An aspartate projects from a helix beside a patch of nonpolar side chains, offering a binder both a charge to pair with and a greasy surface to cover. This site belongs to a chromosomal replication initiator DnaA C-terminal domain-containing protein from Caudoviricetes, of which the sequence shown may be a single domain.

Target sequence: MNCQKLKNDFINMKDKTLKEVCDILRKYDMNWEISLSYFVAGLFGVDRADMLSKDRSKDIVYARWFYWYVLREVCKKDYETIAQEVSIDDAIFVTSSIYQGISNMQELISSNSFYRDKWMIVKSMVSLKKPA

Starting nanobody: QVQLVESGGGLVRTGGSLRLSCAASGSTLSNYFVKWYRQAPGLQREWIATIYVFGLTEYASSVEGRFTGSRENEETVYLYLNNLEPEDTAVYYCEVISVFSPESYWGQGTQVTVSS

A model of the two together, with the target as the first chain:
């Protein structure tokens, strides 16, 4: 996978139409997790790099928990695998933090329509991403 | 920036059907999902349906099986109201919610009246 090409296609995701977003997501079958990270950052209006960092801003933290939740529920990854995959450079996340963040997001999704709507959008997008 | 118009309301007899529409003026709804609500006189506004951007739909139990939401083009979202009953009498509203920002917009409402 060419990381520069993927980055260029996903830059300014919030400025694209959903048709354009869907077309980009369909191109990157083998990079589903990377595509999800850009899509989730776009859904929350946050910078992807901040979402993947240890930034403690409320909006960033909620986006990060949501991304972990998607990795768990869509990609069916266990907590240890998620912790390993999202720990990049100096941003290290331990398995217990992943578990707690995902649990907190599950509660938010079950009780708050803003998060539930975002989750439903991801679910509907995932059904379109699968190749024939 | 999105100017919304609900339409398709009217007077219909019990068992009748209507098609409501929620349309953007001079714009598309491709980056938006739509929620439908209704409000009968003296009651609280009630959520009844959500039409997501990729075709997924959800309905309140009070209308499931009778109402169907549809995205038939990029400019308009429809709500088909079938087997209407007097209890469905209300002003129907659409809320158009941006996928990628916290912005949402409301239409002015369209009256549905179901007579016995």
């Amino acid at each position: 996978m060419n990381c520069q090409k993927l980055k260029n296609d996903f830059i300014n995701m919030k400025d694209k139409t959903l048709k354009e977003v869907c077309d980009i997501l369909r191109k990157y079958d083998m990079n589903w997790e990377i595509s999800l990270s850009y899509f989730v950052a776009g859904l929350f209006g946050v910078d992807r790099a901040d979402m993947l960092s240890k930034d403690r801003s409320k909006d960033i933290v909620y986006a990060r928990w949501f991304y972990w939740y998607v990795l768990r529920e869509v990609c069916k990854k266990d907590y240890e695998t998620i912790a390993q995959e999202v720990s990049i450079d100096d941003a290290i996340f331990v398995t217990s933090s992943i578990y707690q963040g995902i649990s907190n997001m599950q509660e938010l999704i079950s009780s708050n329509s803003f998060y539930r709507d975002k989750w439903m959008i991801v679910k509907s997008m995932v059904s379109l991403k699968k190749p024939a | 920036q999105v100017q919304l118009v609900e339409s398709g309301g009217g007077l219909v007899r019990t068992g009748g059907s209507l098609r409501l529409s929620c349309a953007a003026s001079g714009s598309t709804l491709s980056n938006y999902f739509v929620k439908w609500y209704r409000q009968a006189p003296g009651l609280q506004r009630e959520w009844i349906a959500t039409i997501y951007v990729f075709g997924l739909t959800e309905y309140a139990s009070s209308v499931e099986g009778r109402f169907t939401g549809s995205r038939e083009n990029e400019e308009t979202v429809y709500l088909y109201l079938n087997n209407l009953e007097p209890e469905d009498t209300a002003v129907y509203y659409c809320e158009v919610i941006s996928v990628f920002s916290p912005e949402s917009y409301w239409g002015q409402g369209t009256q549905v009246t179901v007579s016995s």

All structures and all effects on binding described here came from computation, and none from experiment. Residues are numbered sequentially along each chain, without an antibody numbering scheme. Each mutant was built from, and compared with, the working design, meaning the best one up to that point.

## Mutant 1: Phe54Leu

Phe54, in the binder's CDR2, lay against the target's Leu18, Cys22, Ser124, Met125 and Leu128. With leucine in its place, the nanobody was predicted to bind worse, and the swap was dropped. No reliable pose emerged, so the new contacts are unknown. The smaller side chain may have covered this broad, mostly nonpolar patch less well.

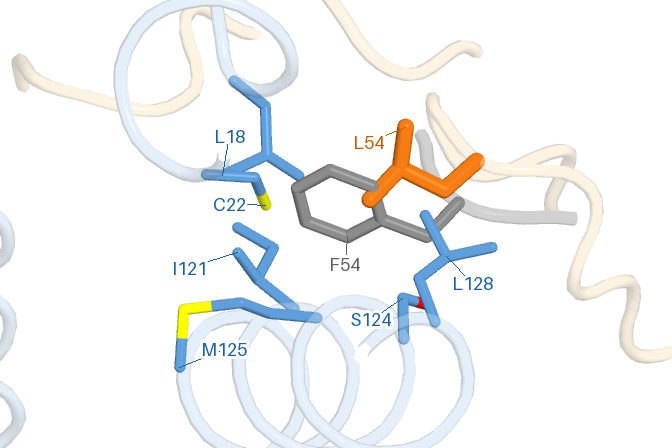
Phe54Leu near the target's Leu18, Cys22, Met125 and Leu128, with the old side chain in gray, the new one in orange and target residues in blue. In every panel, a dashed line is a polar contact in that particular model; the text goes by what most predictions agree on, which may be fewer bonds.

## Mutant 2: Phe100Tyr

The binder's CDR3 placed Phe100 among the target's Leu18, Val21, Phe39, Gly42 and Leu43. Adding a hydroxyl to the ring gave a mutant predicted to bind worse, so phenylalanine stayed. Of those partners, Tyr100 kept only Gly42 and Leu43. A hydroxyl is costly to bury among hydrocarbon groups, and it probably displaced the ring.

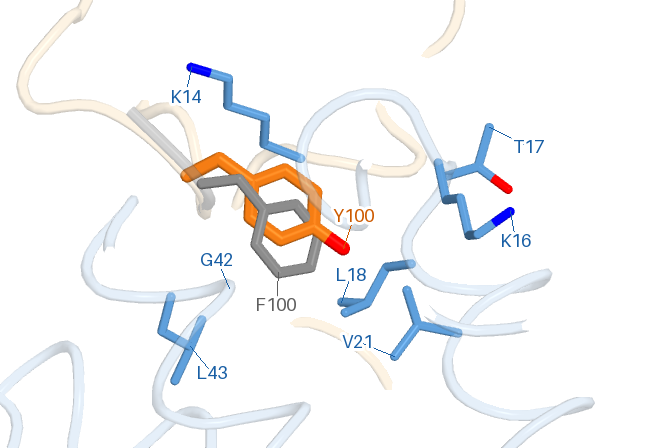
Phe100Tyr beside the target's Leu18, Val21, Gly42 and Leu43.

## Mutant 3: Lys35Asn

Lys35, at the end of the binder's CDR1, formed a salt bridge with the target's Asp117. The asparagine mutant was predicted to bind far worse and was discarded. It could not be placed on the target with confidence. Asparagine is short and neutral, so it presumably lacked both the reach and the charge to pair with the aspartate.

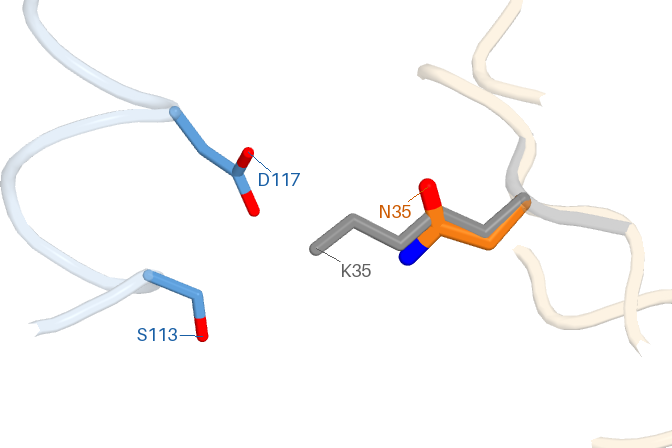
Lys35Asn, overlaid on the earlier design's pose, with the target's Ser113 and Asp117.

## Mutant 4: Phe33Tyr and Val53Pro

The binder's Phe33, in CDR1, rested against the target's Asp117 and Ile121, while Val53, in CDR2, touched Leu18. Swapped together for tyrosine and proline, they yielded a nanobody predicted to bind better, which became the working design.

Tyr33 kept the ring's contacts and added a hydrogen bond to Asp117. Pro53 touched both Leu18 and Ile121, and its backbone hydrogen-bonded to the target's Ser124. Elsewhere, the binder's Ser30 met the target's Thr17, while Phe54 left Met125. A hydroxyl suits a neighboring carboxylate, and proline can stiffen a loop, but neither swap was tested alone, so the credit cannot be divided.

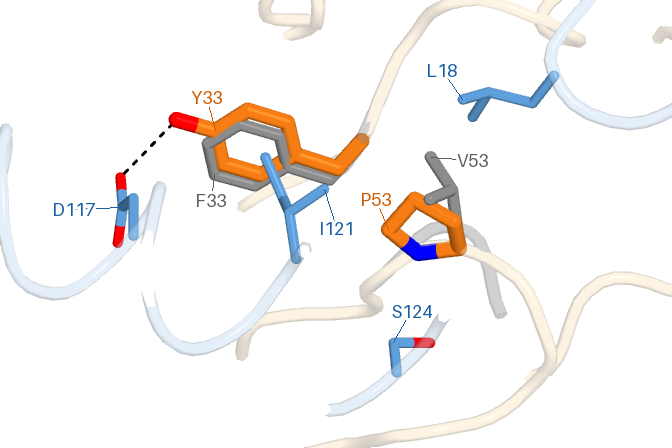
Phe33Tyr and Val53Pro with the target's Leu18, Asp117, Ile121 and Ser124.

## Mutant 5: Ser30Asn and Tyr52Leu

Ser30 of the binder's CDR1 touched the target's Thr17. Tyr52 of CDR2 hydrogen-bonded to the target's Asp117 and leaned on Met120. The double mutant was predicted to bind worse, and neither swap was kept. Asn30 still touched Thr17 and Leu52 still touched Met120, but the bond to Asp117 was gone. That loss is a plausible cause, although the swap at position 30 may have contributed.

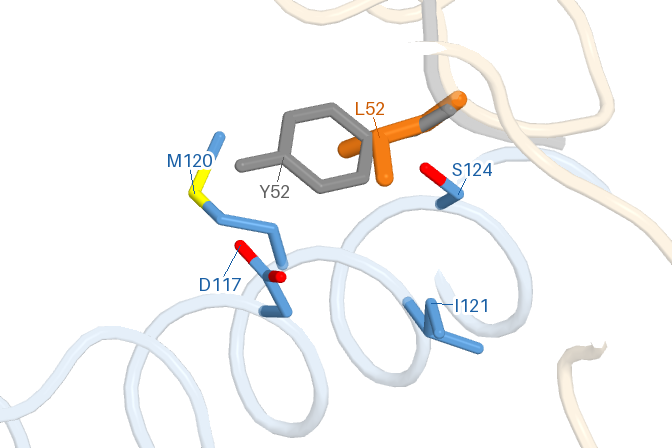
Tyr52Leu beside the target's Asp117, Met120, Ile121 and Ser124.

## Mutant 6: Tyr52Ser

Here the binder's Tyr52, with its links to the target's Asp117 and Met120, was replaced on its own. Serine was predicted to make binding far worse, and tyrosine remained. The mutant had no dependable pose. Serine carries a hydroxyl too, but close to the backbone, so the position probably needed the ring to deliver that group to Asp117 while covering Met120.

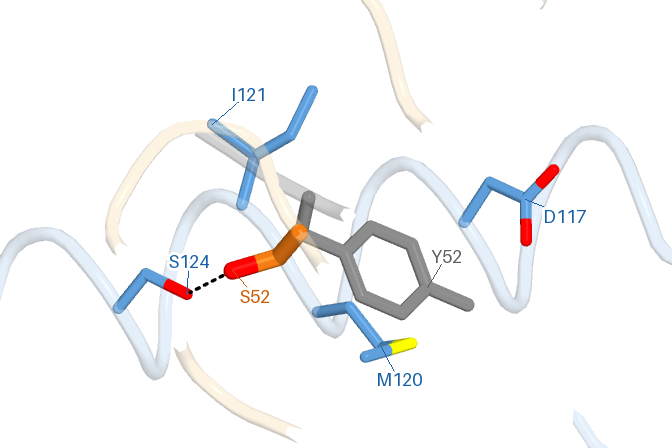
Tyr52Ser with the target's Asp117 and Met120 nearby.

## Mutant 7: Asn31Lys

Asn31, in the binder's CDR1, hydrogen-bonded to the backbone of the target's Lys16 and Leu18 and touched Thr17. With lysine there, the nanobody was predicted to bind better, and it took over as the working design.

Lys31 gave up those hydrogen bonds and lay along the target's Asp15 and Lys16. The binder's Ser30 now made a backbone-to-backbone hydrogen bond with Leu18. Phe54 gained contact with the target's Phe39 and a backbone bond to Ser124, while Phe100 left Leu18. The benefit may have come from this resettling and from a positive charge near Asp15, though no salt bridge appeared.

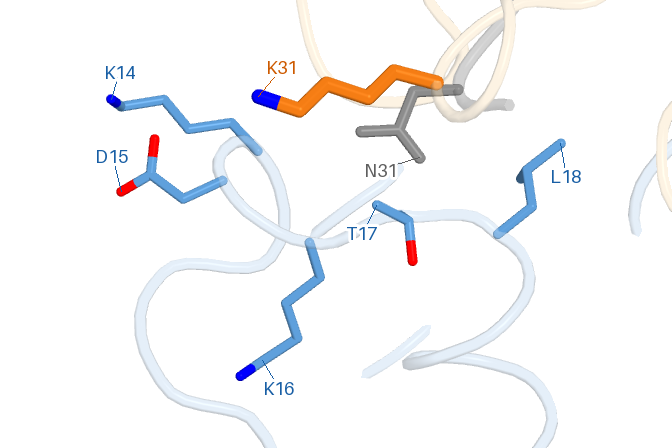
Asn31Lys alongside the target's Asp15, Lys16, Thr17 and Leu18.

## Mutant 8: Phe54Leu

The binder's Phe54 now touched the target's Leu18, Phe39, Ser124, Met125 and Leu128, and its backbone bonded to Ser124. In this setting the leucine mutant was predicted to bind about as well as the working design, which was left unchanged. Leu54 touched only the target's Cys22, but the binder's Pro53 picked up Met125 and Glu58 picked up Met120. These neighbors may have compensated, which would explain why a swap that was costly in the starting nanobody was tolerated here.

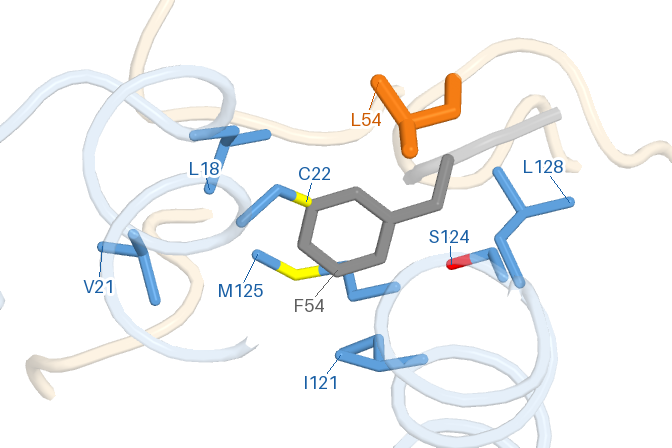
Phe54Leu among the target's Leu18, Cys22, Ser124, Met125 and Leu128.

## Mutant 9: Tyr33Ser

The binder's Tyr33 hydrogen-bonded to the target's Asp117 and lay against both it and Ile121. Cut back to serine, it left a mutant predicted to bind far worse, which was set aside. Ser33 only grazed Ile121 and did not reach Asp117. The binder also lost the bond from Ser30 to Leu18 and the contact of Phe100 with Val21. As at position 52, a hydroxyl without its ring seemed too short to serve.

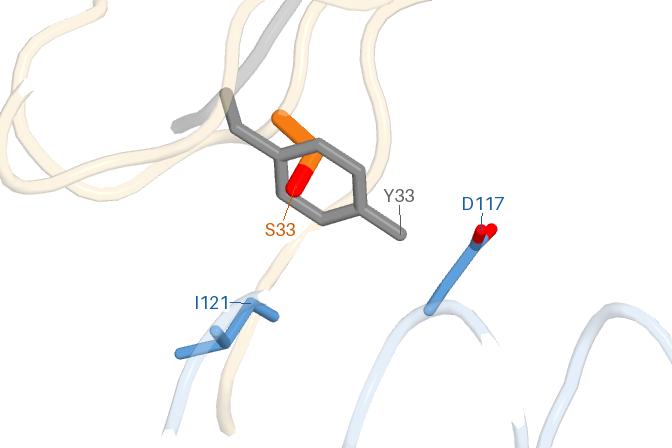
Tyr33Ser facing the target's Asp117 and Ile121.

## Mutant 10: Phe100Tyr

By this stage the binder's Phe100 was surrounded by the target's Met13, Lys14, Val21, Phe39, Gly42 and Leu43. Tyrosine was predicted to bind worse and was not adopted. Tyr100 touched Lys14 and hydrogen-bonded to the backbone of Lys16, but lost the nonpolar partners. The binder's Lys31 and Val99 also gained hydrogen bonds, to the target's Asp15 backbone and Lys118 respectively. The added polar contacts apparently did not repay the ring's departure from its pocket.

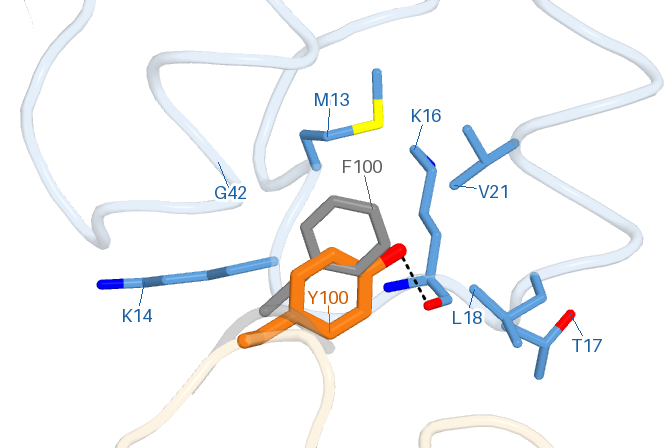
Phe100Tyr near the target's Met13, Lys14, Lys16, Val21 and Gly42.

## Mutant 11: Leu56Val

Leu56, in the binder's CDR2, touched the target's Met120 and Ser124 and made a backbone hydrogen bond to the latter. The valine mutant was predicted to bind better and was carried forward as the working design.

Val56 kept only a contact with Ser124. The binder's Pro53 shifted from Ile121 toward Ser124 and Met125, losing its own backbone bond, and Phe54 left the target's Phe39. The smaller side chain may have let the loop settle more comfortably, but the contacts do not clearly explain the gain.

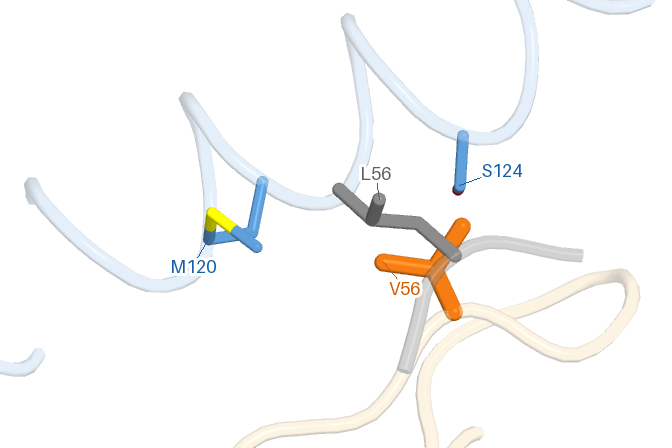
Leu56Val next to the target's Met120 and Ser124.

## Mutant 12: Ser101Gly

Ser101, in the binder's CDR3, merely brushed the target's Lys14. The glycine mutant was predicted to bind worse, so serine was retained. Gly101 made no lasting contact with the target. Since there was little contact to lose, the cost may have come from glycine loosening the loop that presents Phe100.

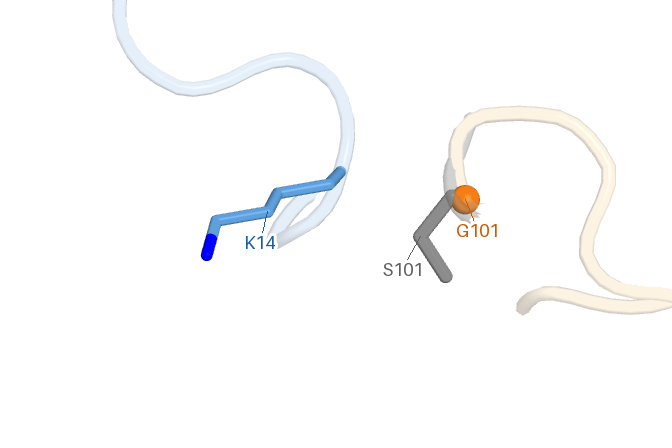
Ser101Gly near the target's Lys14.

## Mutant 13: Lys31Asn

This swap restored the starting residue in place of the binder's Lys31, which lay along the target's Asp15 and Lys16. The result was predicted to bind far worse, and lysine stayed. Asn31 recovered its contact with Thr17 and its hydrogen bonds to the backbone of Lys16 and Leu18. However, the binder's Ser30 lost its bond to Leu18, and Pro53 slid back toward Ile121. Asparagine's own bonds seemed to come at the expense of a better arrangement of the loops.

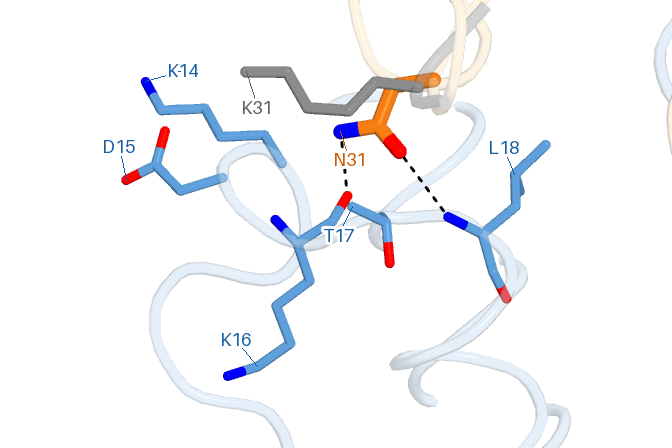
Lys31Asn beside the target's Asp15, Lys16, Thr17 and Leu18.

## Mutant 14: Tyr32Met

Tyr32, in the binder's CDR1, made only glancing contact with the target's Leu18. With methionine, the nanobody was predicted to bind worse, and the swap was abandoned. Met32 was just as marginal, so its direct contacts do not explain the result. The binder's Pro53 and Phe54 both shifted, the latter leaving the target's Cys22, which suggests that the tyrosine helped brace the neighboring loop.

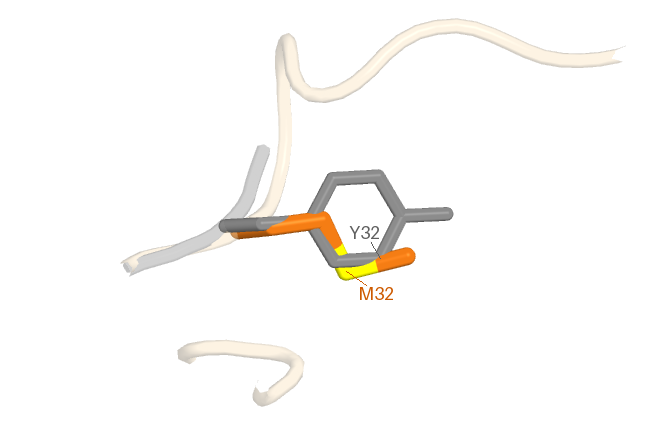
Tyr32Met, with no target residue close enough to be drawn.

## Mutant 15: Lys31Leu

The binder's Lys31, resting against the target's Asp15 and Lys16, was exchanged for a nonpolar residue. Leucine was predicted to bind far worse and was not kept. Leu31 touched the target's Lys14, Lys16, Thr17 and Val21, but not Asp15, and the binder's Ser30 again lost its bond to Leu18. Asparagine and leucine thus shared the loss of that bond and of the charge near Asp15, and either could explain the preference for lysine.

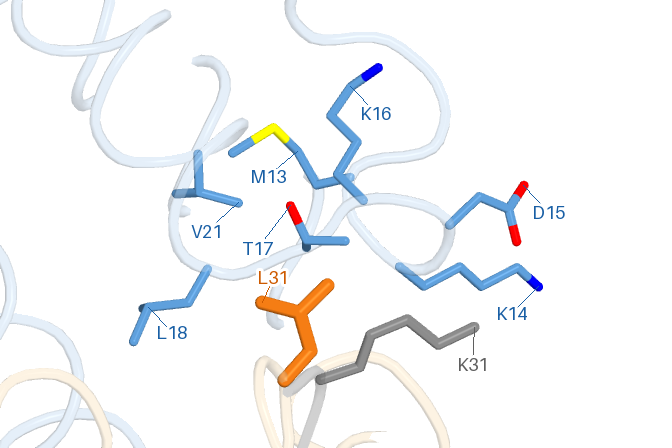
Lys31Leu among the target's Lys14, Asp15, Lys16, Thr17 and Val21.

## Mutant 16: Phe100Tyr

With Val56 in place, the binder's Phe100 still sat among the target's Met13, Lys14, Val21, Phe39, Gly42 and Leu43. The tyrosine mutant was predicted to bind far worse, leaving the working design as it was. Tyr100 touched Met13 and Lys14 and bonded to the backbone of Lys16, but lost the rest of the pocket. In every background tried, the hydroxyl appeared to pull the ring away from Val21 and Phe39.

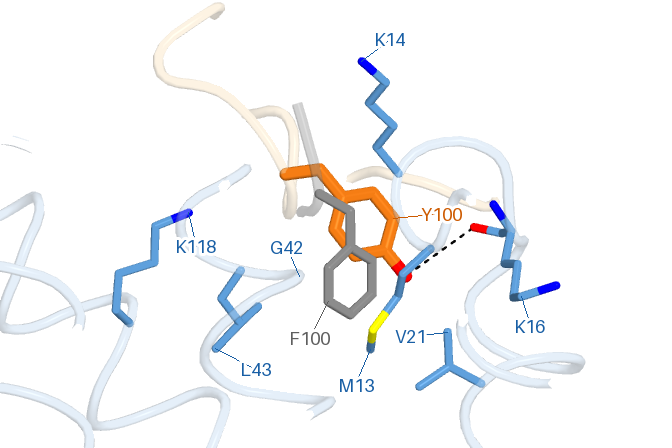
Phe100Tyr with the target's Met13, Lys14, Lys16, Val21, Gly42 and Leu43.

## The resulting design

The best design overall was mutant 11, which carried Asn31Lys, Phe33Tyr, Val53Pro and Leu56Val. It was predicted to bind far better than the starting nanobody, and its interface was modelled with confidence.

Final nanobody: QVQLVESGGGLVRTGGSLRLSCAASGSTLSKYYVKWYRQAPGLQREWIATIYPFGVTEYASSVEGRFTGSRENEETVYLYLNNLEPEDTAVYYCEVISVFSPESYWGQGTQVTVSS

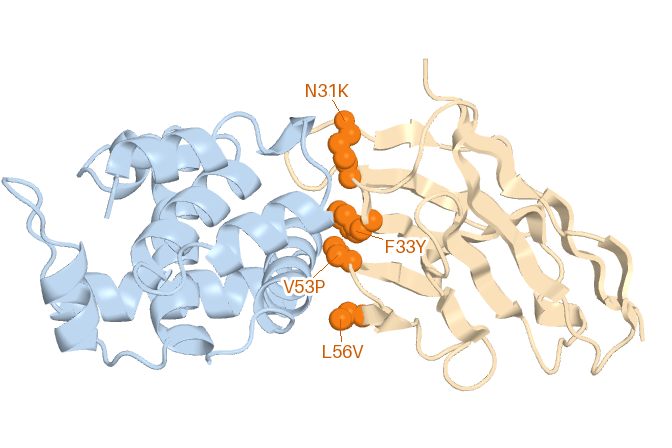
The whole final complex, with the target in pale blue, the binder in pale orange and the side chains that differ from the start as orange spheres.

## What this target wants

The predictions favored surrounding the target's Asp117 with long side chains from the binder: Lys35 for a salt bridge, and Tyr33 and Tyr52 for hydrogen bonds backed by rings against Ile121 and Met120. The binder's Glu58 added a salt bridge to the target's Arg116, though it was never varied.

On the nonpolar surface, they favored phenylalanine at binder position 100, in the pocket around the target's Val21, Phe39 and Leu43. The binder's Pro53, Phe54 and Val99 covered the target's Leu18 and its surroundings, with leucine at 54 at best an equal substitute. At the edges, lysine was preferred at binder position 31, near the target's Asp15, and valine over leucine at 56.

The predictions argued against short side chains facing Asp117, a hydroxyl on the ring at 100, and asparagine or leucine at 31. They also disfavored methionine at 32 and glycine at 101, where the binder's original residues hardly met the target but may have held its loops in shape.